The target was an IrrE N-terminal-like domain-containing protein from Streptosporangiales, possibly a single domain of it, and the binder was a nanobody (VHH).

Target sequence: MTLSAVPRALGTRLAAHLDGGLVIGVGAVPDLPGFETLRGVALPVQEGGWEHSAGIYDPGRHRIGVGSVPSPSISVMGHELGHAMDHLEDMPSRGAFWSHLHDLRAAHLAPPFRQDVAELYAEAFACVLTRRARRLIALFGDEDAAQRAYLWFSGRYGIG

Starting nanobody: QVQLVESGGGLVQPGGSLRLSCAASGFTFRLFSMSWVRQAPGEGFEWVSSISYRGNTYDGDSAKGRFTTSRDDAKNTLYLQMSNLQPEDTGVYYCATTFFSQYGATLGSWGQGTQVTVSS

Structure prediction before any mutation:
């Protein structure tokens, strides 16, 4: 479903970037083949470990993992593809448009999206890719902000 | 294409100091969080420290009180100031792009490393 929603030109760019592949399996991220070393990783301060995550974009190996544990995301695959696009495009989530949109709505965003604009970008990408307009509006708590995000993604990547 | 080139390593006596540099190109450096990671002979990689794209620093246990990580976005350069070096600090030091999440962090691109040797 989610991969079939990707326009051909975008899909070619993502496939070229994701030369480490896509892994779909049962469990959390460290339960996935090839991601076992993330179990108990002692890298920079985080409140939870990968044992609690349904998905990962691995920028070092250019790969995505999608497990089966519950996730609040509209699409775990779509969210991780959003992170991959963000990396591939040199972090537009931290550029002027997304920083401004994030500042405008910050007080109304749920904590993961308030704390990290890249998470907001990735979930918004997932909402637009999967054509879930109501979820996109709910993400921002505002129809105008959601429309701005939609037009940015549709204009730039042809999704939606 | 992304390039990260570490420099400033060398031979130093116990208690000495070194300043490592990491020159970055091929990406918009100011938008990326960065880390220093090291590898002692015959051992795995050890996270040393990180600095977010906003300038917040995070130190591993080996770095606390002795090493200072900084960045100069105008020069696209990451730094590690190391003081009171001990033989246990011997290893190859790498810089890497870093992606934080609520579940942990992952490393993106990284360089070839610079050798630090601490011995009498």
């Amino acid at each position: 479903m989610t991969l079939s929603a990707v326009p051909r030109a975008l899909g070619t760019r993502l496939a070229a970037h994701l030369d480490g592949g896509l892994v779909i399996g049962v469990g959390a991220v460290p339960d996935l083949p090839g991601f076992e070393t993330l179990r108990g990783v002692a890298l920079p301060v985080q409140e939870g470990g990968w044992e609690h995550s349904a998905g990962i974009y691995d920028p070092g190996r250019h790969r995505i993992g999608v497990g089966s544990v519950p996730s609040p995301s509209i699409s775990v695959m779509g969210h991780e593809l959003g992170h991959a696009m963000d990396h591939l495009e040199d972090m537009p989530s931290r550029g002027a448009f997304w920083s401004h949109l994030h500042d405008l709505r910050a007080a109304h965003l749920a904590p993961p999206f308030r704390q990290d604009v890249a998470e907001l970008y990735a979930e918004a990408f997932a909402c637009v890719l999967t054509r879930r307009a109501r979820r996109l509006i709910a993400l921002f708590g505002d129809e105008d902000a959601a429309q701005r995000a939609y037009l940015w993604f549709s204009g730039r990547y042809g999704i939606g | 294409q992304v390039q990260l080139v570490e420099s400033g390593g060398g031979l130093v006596q116990p208690g000495g100091s070194l300043r490592l540099s990491c020159a970055a190109s091929g990406f918009t450096f100011r938008l990326f969080s960065m880390s220093w990671v090291r590898q002692a002979p015959g051992e795995g990689f050890e996270w040393v420290s990180s600095i977010s794209y906003r300038g917040n620093t995070y130190d591993g246990d080996s770095a606390k009180g002795r090493f200072t990580t900084s960045r100069d976005d105008a020069k696209n350069t990451l730094y590690l100031q190391m003081s009171n070096l001990q033989p246990e600090d011997t290893g190859v030091y790498y810089c890497a792009t870093t992606f934080f999440s609520q579940y942990g962090a992952t490393l993106g691109s990284w360089g070839q490393g610079t050798q630090v040797t601490v011995s009498s």

The site spanned several target loops and adjoining helices. Target His87, Asp90, Met91 and Arg94 faced CDR1, with support from CDR2 and CDR3. CDR3 also met the stretch from Leu43 to Ser53 and the loop residues Pro59 and Gly60, while the nanobody's framework Trp47 lay against target Leu43 and Pro44. Residues are numbered sequentially along each chain, not by an antibody scheme. All structures and effects on binding described here were computed, not measured.

## Candidate 1: L31D

Binder Leu31, in CDR1, rested against target Met91 and Arg94, and its backbone hydrogen-bonded to Arg94. With L31D, the candidate ranked far lower than the starting design, which remained the incumbent. No reliable binding mode emerged. Aspartate probably removed useful nonpolar surface while placing a negative charge near target Asp90.

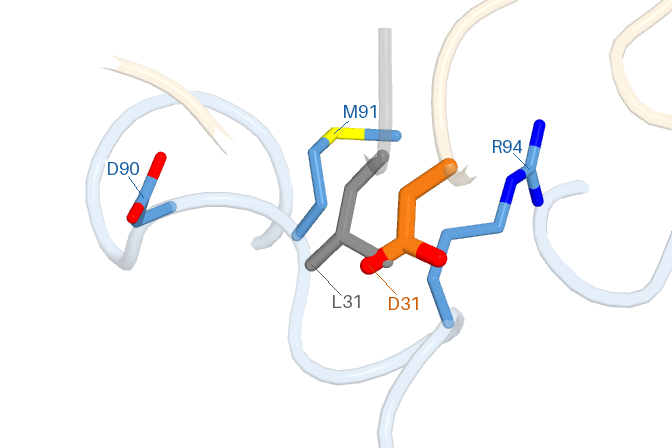
L31D beside target Asp90, Met91 and Arg94, with the old side chain in gray, the new one in orange and target residues in blue. The close-ups each come from a single predicted structure, whose polar contacts are dashed; the discussion ignores those that don't recur across predictions.

## Candidate 2: G108Q

G108Q added a side chain to CDR3 where glycine had only grazed target Pro59 and Gly60. Predicted affinity decreased sharply, and the replacement was discarded. The complex could not be modelled with confidence. Glutamine may have crowded the target loop or disfavored a backbone conformation available to glycine.

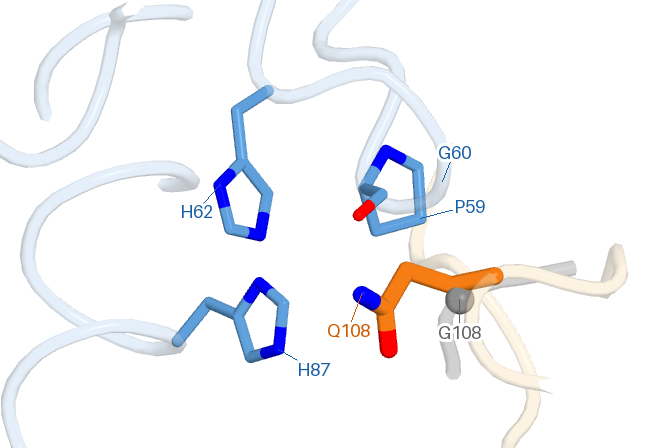
G108Q, laid onto the earlier design's pose, near target Pro59, Gly60, His62 and His87.

## Candidate 3: F32Y

F32Y added a hydroxyl to a CDR1 ring that lay against target His87 and Met91. The candidate was a better predicted binder and became the incumbent. Tyr32 no longer packed against His87, but it kept Met91 and hydrogen-bonded to target Asp90. Binder Gln102 also gained a backbone hydrogen bond to target Gln46. The benefit plausibly came from offering the Asp90 carboxylate a donor while retaining an aromatic face for the methionine.

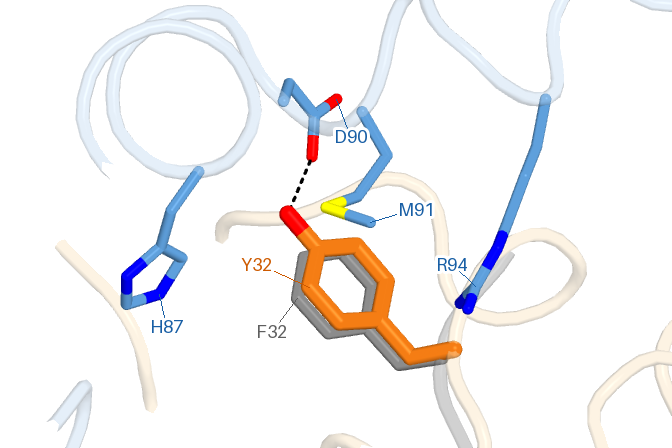
F32Y with target His87, Asp90, Met91 and Arg94.

## Candidate 4: L31R

On the Tyr32 background, L31R replaced the CDR1 leucine that contacted target Met91 and Arg94. Predicted affinity increased, and the new incumbent carried L31R/F32Y. Arg31 preserved that packing and the backbone hydrogen bond to Arg94, and added a hydrogen bond to the backbone of target Asp90. Its aliphatic stem apparently stood in for leucine, while its guanidinium group reached an acceptor that leucine could not use.

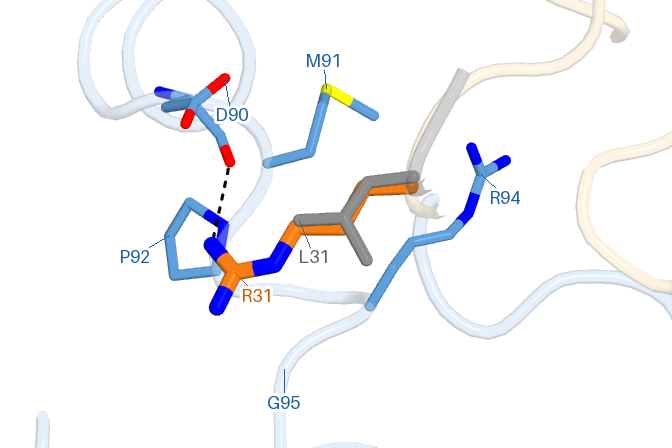
L31R alongside target Asp90, Met91, Pro92 and Arg94.

## Candidate 5: R31S

R31S shortened the binder side chain that engaged target Asp90, Met91 and Arg94. The candidate ranked lower, so arginine was retained. Ser31 held on to Arg94 but lost Met91 and the bond to Asp90, probably for lack of reach. In CDR3, Tyr103 gained a backbone hydrogen bond with target Gly49, and Gln102 lost its bond to target Gln46.

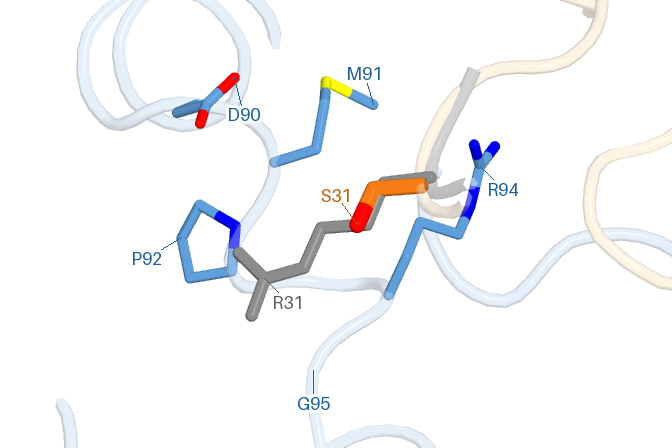
R31S near target Asp90, Met91 and Arg94.

## Candidate 6: Y103F

In the incumbent, CDR3 Tyr103 nestled against target Trp50, His52 and Ser53 and made a backbone hydrogen bond to Gln46. Removing its hydroxyl by Y103F left predicted affinity essentially unchanged, and the incumbent stood. Phe103 packed against the same residues, although the backbone bonds from binder positions 102 and 103 to Gln46 disappeared. Neither the hydroxyl nor those bonds seemed essential.

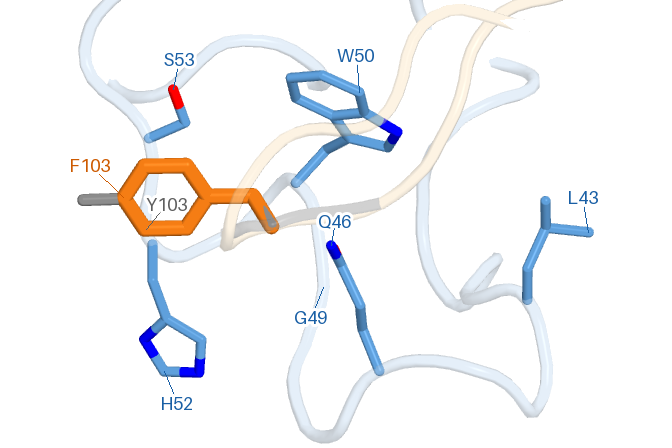
Y103F among target Gln46, Trp50, His52 and Ser53.

## Candidate 7: Y103Q

Y103Q exchanged the same ring, with its contacts to target Trp50, His52 and Ser53, for a flexible amide. This was predicted to weaken binding and was not kept. Gln103 still touched Trp50 and Ser53 but lost His52 and the backbone bond to Gln46. Since phenylalanine had lost that bond without penalty, the missing aromatic surface was the likelier cause.

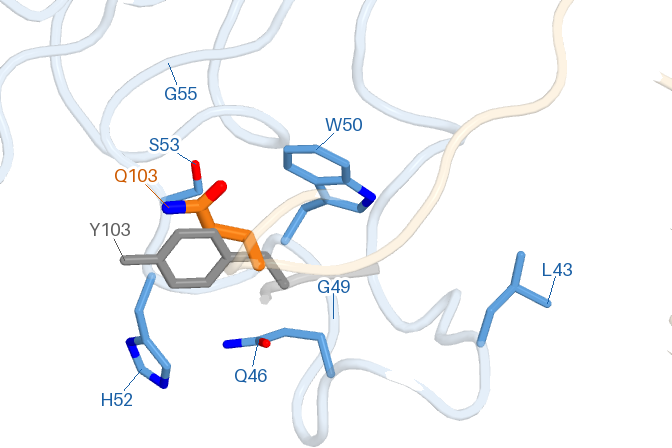
Y103Q with target Gln46, Trp50, His52 and Ser53.

## Candidate 8: R31W

R31W put a bulky indole in place of the CDR1 arginine that bonded to the target Asp90 backbone and lay along Met91 and Arg94. The result was a much poorer predicted binder, and Arg31 stayed. Trp31 kept the Met91 and Arg94 contacts but not the bond to Asp90, and binder Gln102 lost its bond to target Gln46. Serine had lost these bonds at less cost, so the contacts did not explain the size of the drop; the rigid ring may have fitted poorly.

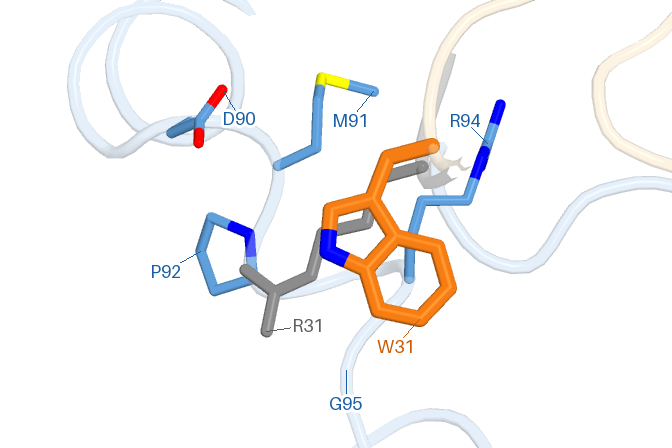
R31W beside target Asp90, Met91, Pro92 and Arg94.

## Candidate 9: T106Y

CDR3 Thr106 sat against target Trp50, Ile56 and Pro59 in the incumbent. T106Y ranked far lower and was dropped. Tyrosine touched the same residues, but neighboring binder Leu107 lost its main-chain hydrogen bond with target Gly60. The larger side chain may have levered this part of CDR3 away from the target.

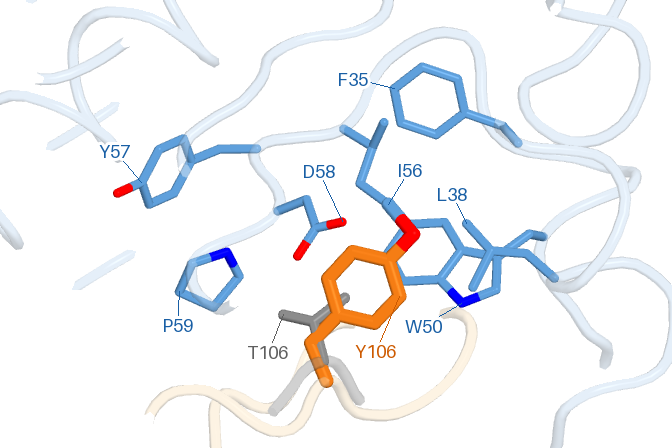
T106Y and its target surroundings, including Trp50, Ile56 and Pro59.

## Candidate 10: A105I

A105I enlarged a CDR3 alanine that, in the incumbent, made only marginal contact with target Trp50. The candidate ranked about level and was not adopted. Ile105 reached target Leu43, which suggested that there was room for a larger hydrophobic group but little to gain from it.

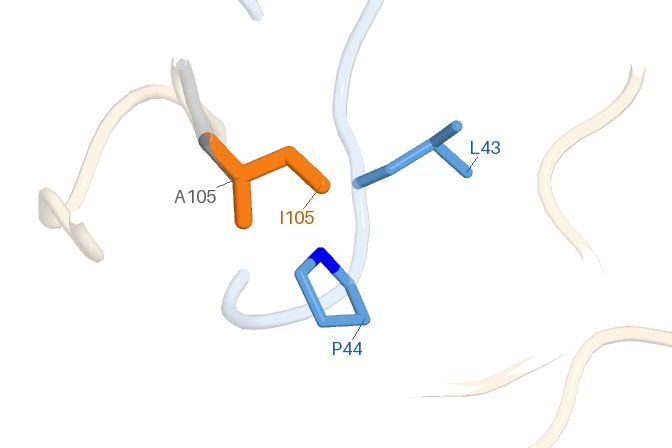
A105I next to target Leu43 and Pro44.

## Candidate 11: G108S

G108S placed a small polar side chain on the CDR3 glycine that skirted target Pro59 and Gly60. Predicted affinity decreased, and glycine was kept. Ser108 contacted Pro59 and hydrogen-bonded to its backbone, but binder Thr106 lost target Trp50 and Ile56, and binder Gln102 lost its bond to Gln46. Together with G108Q, this suggested that even a small side chain here could unseat CDR3, outweighing a local gain.

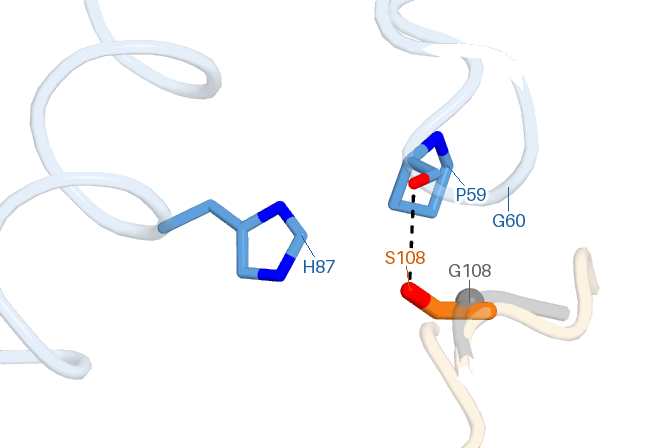
G108S with target Pro59, Gly60 and His87.

## Candidate 12: Y32D

Binder Tyr32 hydrogen-bonded to target Asp90 and leaned on Met91. Y32D was predicted to weaken binding severely, leaving the incumbent in place. The candidate had no dependable modelled orientation, so new contacts could not be assigned. Loss of the ring and repulsion from Asp90 were both plausible causes.

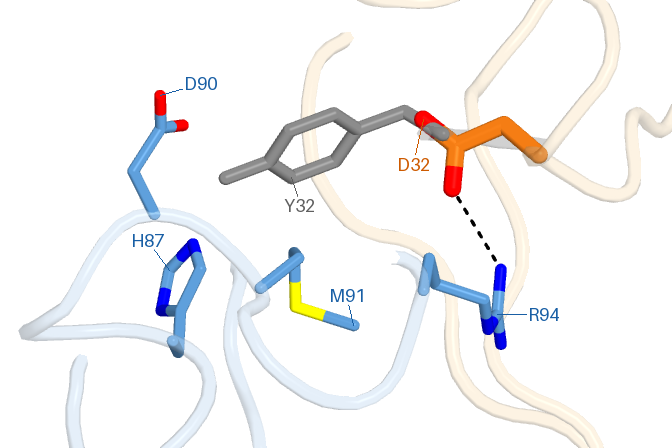
Y32D near target His87, Asp90, Met91 and Arg94.

## Candidate 13: T106Q

T106Q lengthened the CDR3 side chain lying against target Trp50, Ile56 and Pro59. Predicted affinity hardly changed, and threonine was retained. Gln106 kept that packing, and the bond between binder Leu107 and target Gly60 survived, although binder Ser101 lost its backbone bond to target Gln46. A flexible chain could probably adapt to a space that suited the tyrosine ring poorly.

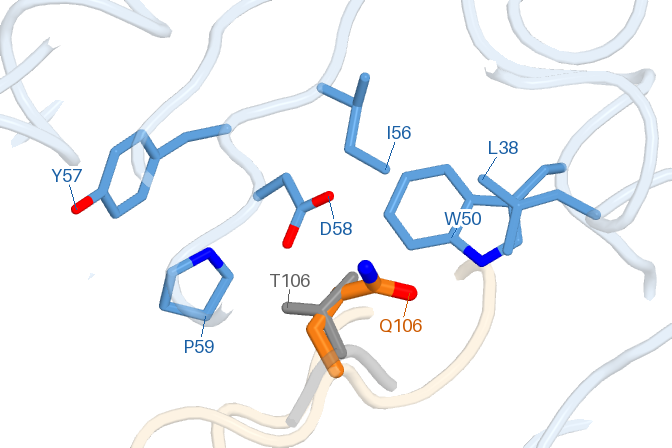
T106Q among target Trp50, Ile56 and Pro59.

## Candidate 14: Y53P

In CDR2, Y53P replaced a tyrosine that rested on target Arg94. The candidate was a poorer predicted binder and was set aside. Pro53 still contacted Arg94, and binder Tyr103 gained a backbone bond with target Gly49, so the contacts gave no clear explanation. Proline may have covered less of the arginine or constrained CDR2 unfavorably.

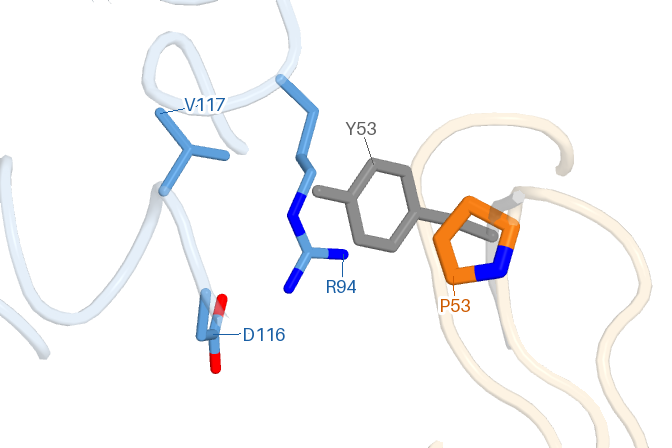
Y53P with target Arg94, Asp116 and Val117.

## Candidate 15: Y32H

Y32H substituted a smaller, more polar ring for the CDR1 tyrosine that engaged target Asp90 and Met91. It ranked below the incumbent and was not carried forward. His32 kept both the hydrogen bond and the packing. Binder Gln102 lost its bond to target Gln46, but that loss had been tolerated with Y103F. Tyrosine's greater reach and surface may have made the same interactions more favorable.

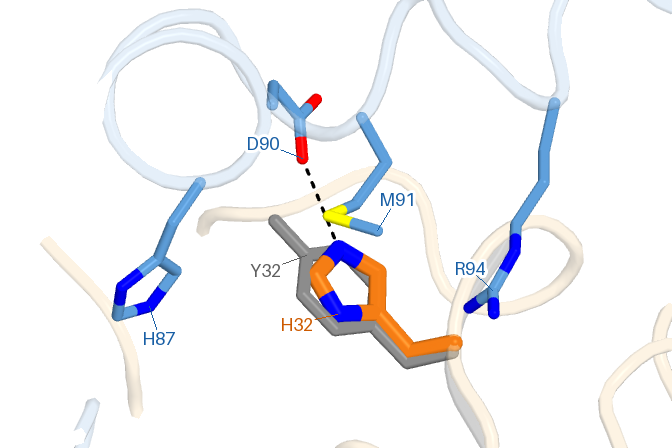
Y32H beside target His87, Asp90 and Met91.

## Candidate 16: Y58L

Binder Tyr58, in CDR2, lay against target Val45. Y58L had no appreciable effect on predicted affinity, and the incumbent was unchanged. Leu58 maintained the contact, implying that an aliphatic surface served about as well as an aromatic one.

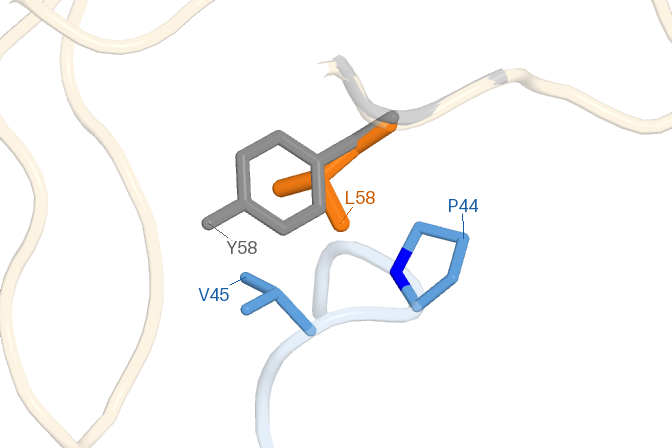
Y58L next to target Pro44 and Val45.

## Candidate 17: S101K

S101K introduced a long, positively charged side chain at a CDR3 position whose backbone hydrogen-bonded to target Gln46. The replacement was predicted to weaken binding and was rejected. Lys101 ran along target Trp50, bonded to the Gly55 backbone and formed a salt bridge with Glu80, while binder positions 101 and 102 lost their bonds to Gln46. Each of those losses had been tolerated in another candidate. Their combination, or the cost of desolvating and ordering a lysine, may have outweighed the new contacts.

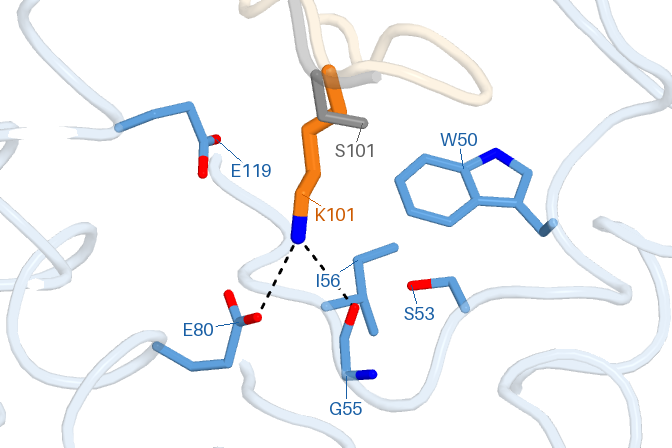
S101K among target Trp50, Gly55, Glu80 and Glu119.

## Final design and target preferences

The best design was candidate 4, L31R/F32Y, which ranked far higher than the starting nanobody and had a confidently predicted interface.

Final nanobody: QVQLVESGGGLVQPGGSLRLSCAASGFTFRRYSMSWVRQAPGEGFEWVSSISYRGNTYDGDSAKGRFTTSRDDAKNTLYLQMSNLQPEDTGVYYCATTFFSQYGATLGSWGQGTQVTVSS

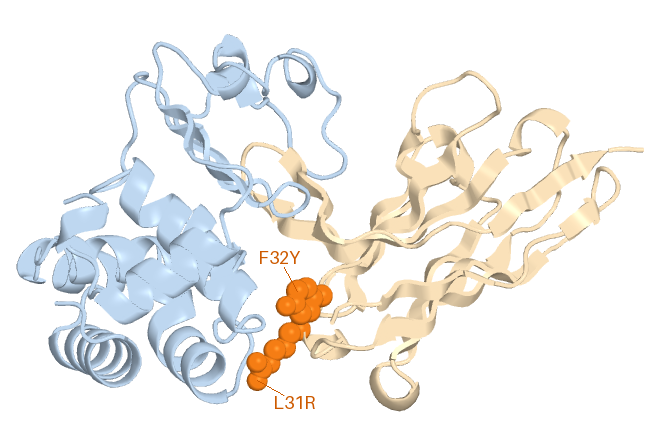
The whole final complex, with the target in pale blue, the binder in pale orange and the side chains of binder Arg31 and Tyr32 as orange spheres.

The predictions favored a CDR1 that combined packing on target Met91 with hydrogen bonds to Asp90. Of the residues tried, a long donor, arginine, did this best at binder position 31, and an aromatic donor, tyrosine, at position 32. Aspartate at either position was strongly disfavored, as was tryptophan at 31, while serine at 31 and histidine at 32 also fell short.

In CDR3, the predictions favored an aromatic ring at 103 against target Trp50, His52 and Ser53, threonine or flexible glutamine rather than tyrosine at 106, and glycine at 108 beside target Pro59 and Gly60. Serine was preferred to lysine at 101, and in CDR2 tyrosine was preferred to proline at 53. Positions 58 and 105 accepted the hydrophobic alternatives tried without benefit. Binder Thr28, Trp47, Phe99, Phe100, Gln102 and Leu107 also contacted the target but were never varied. Across the site, added hydrogen bonds accompanied higher predicted affinity when the rest of the interface was preserved, and lower predicted affinity when they came at the expense of existing CDR3 contacts.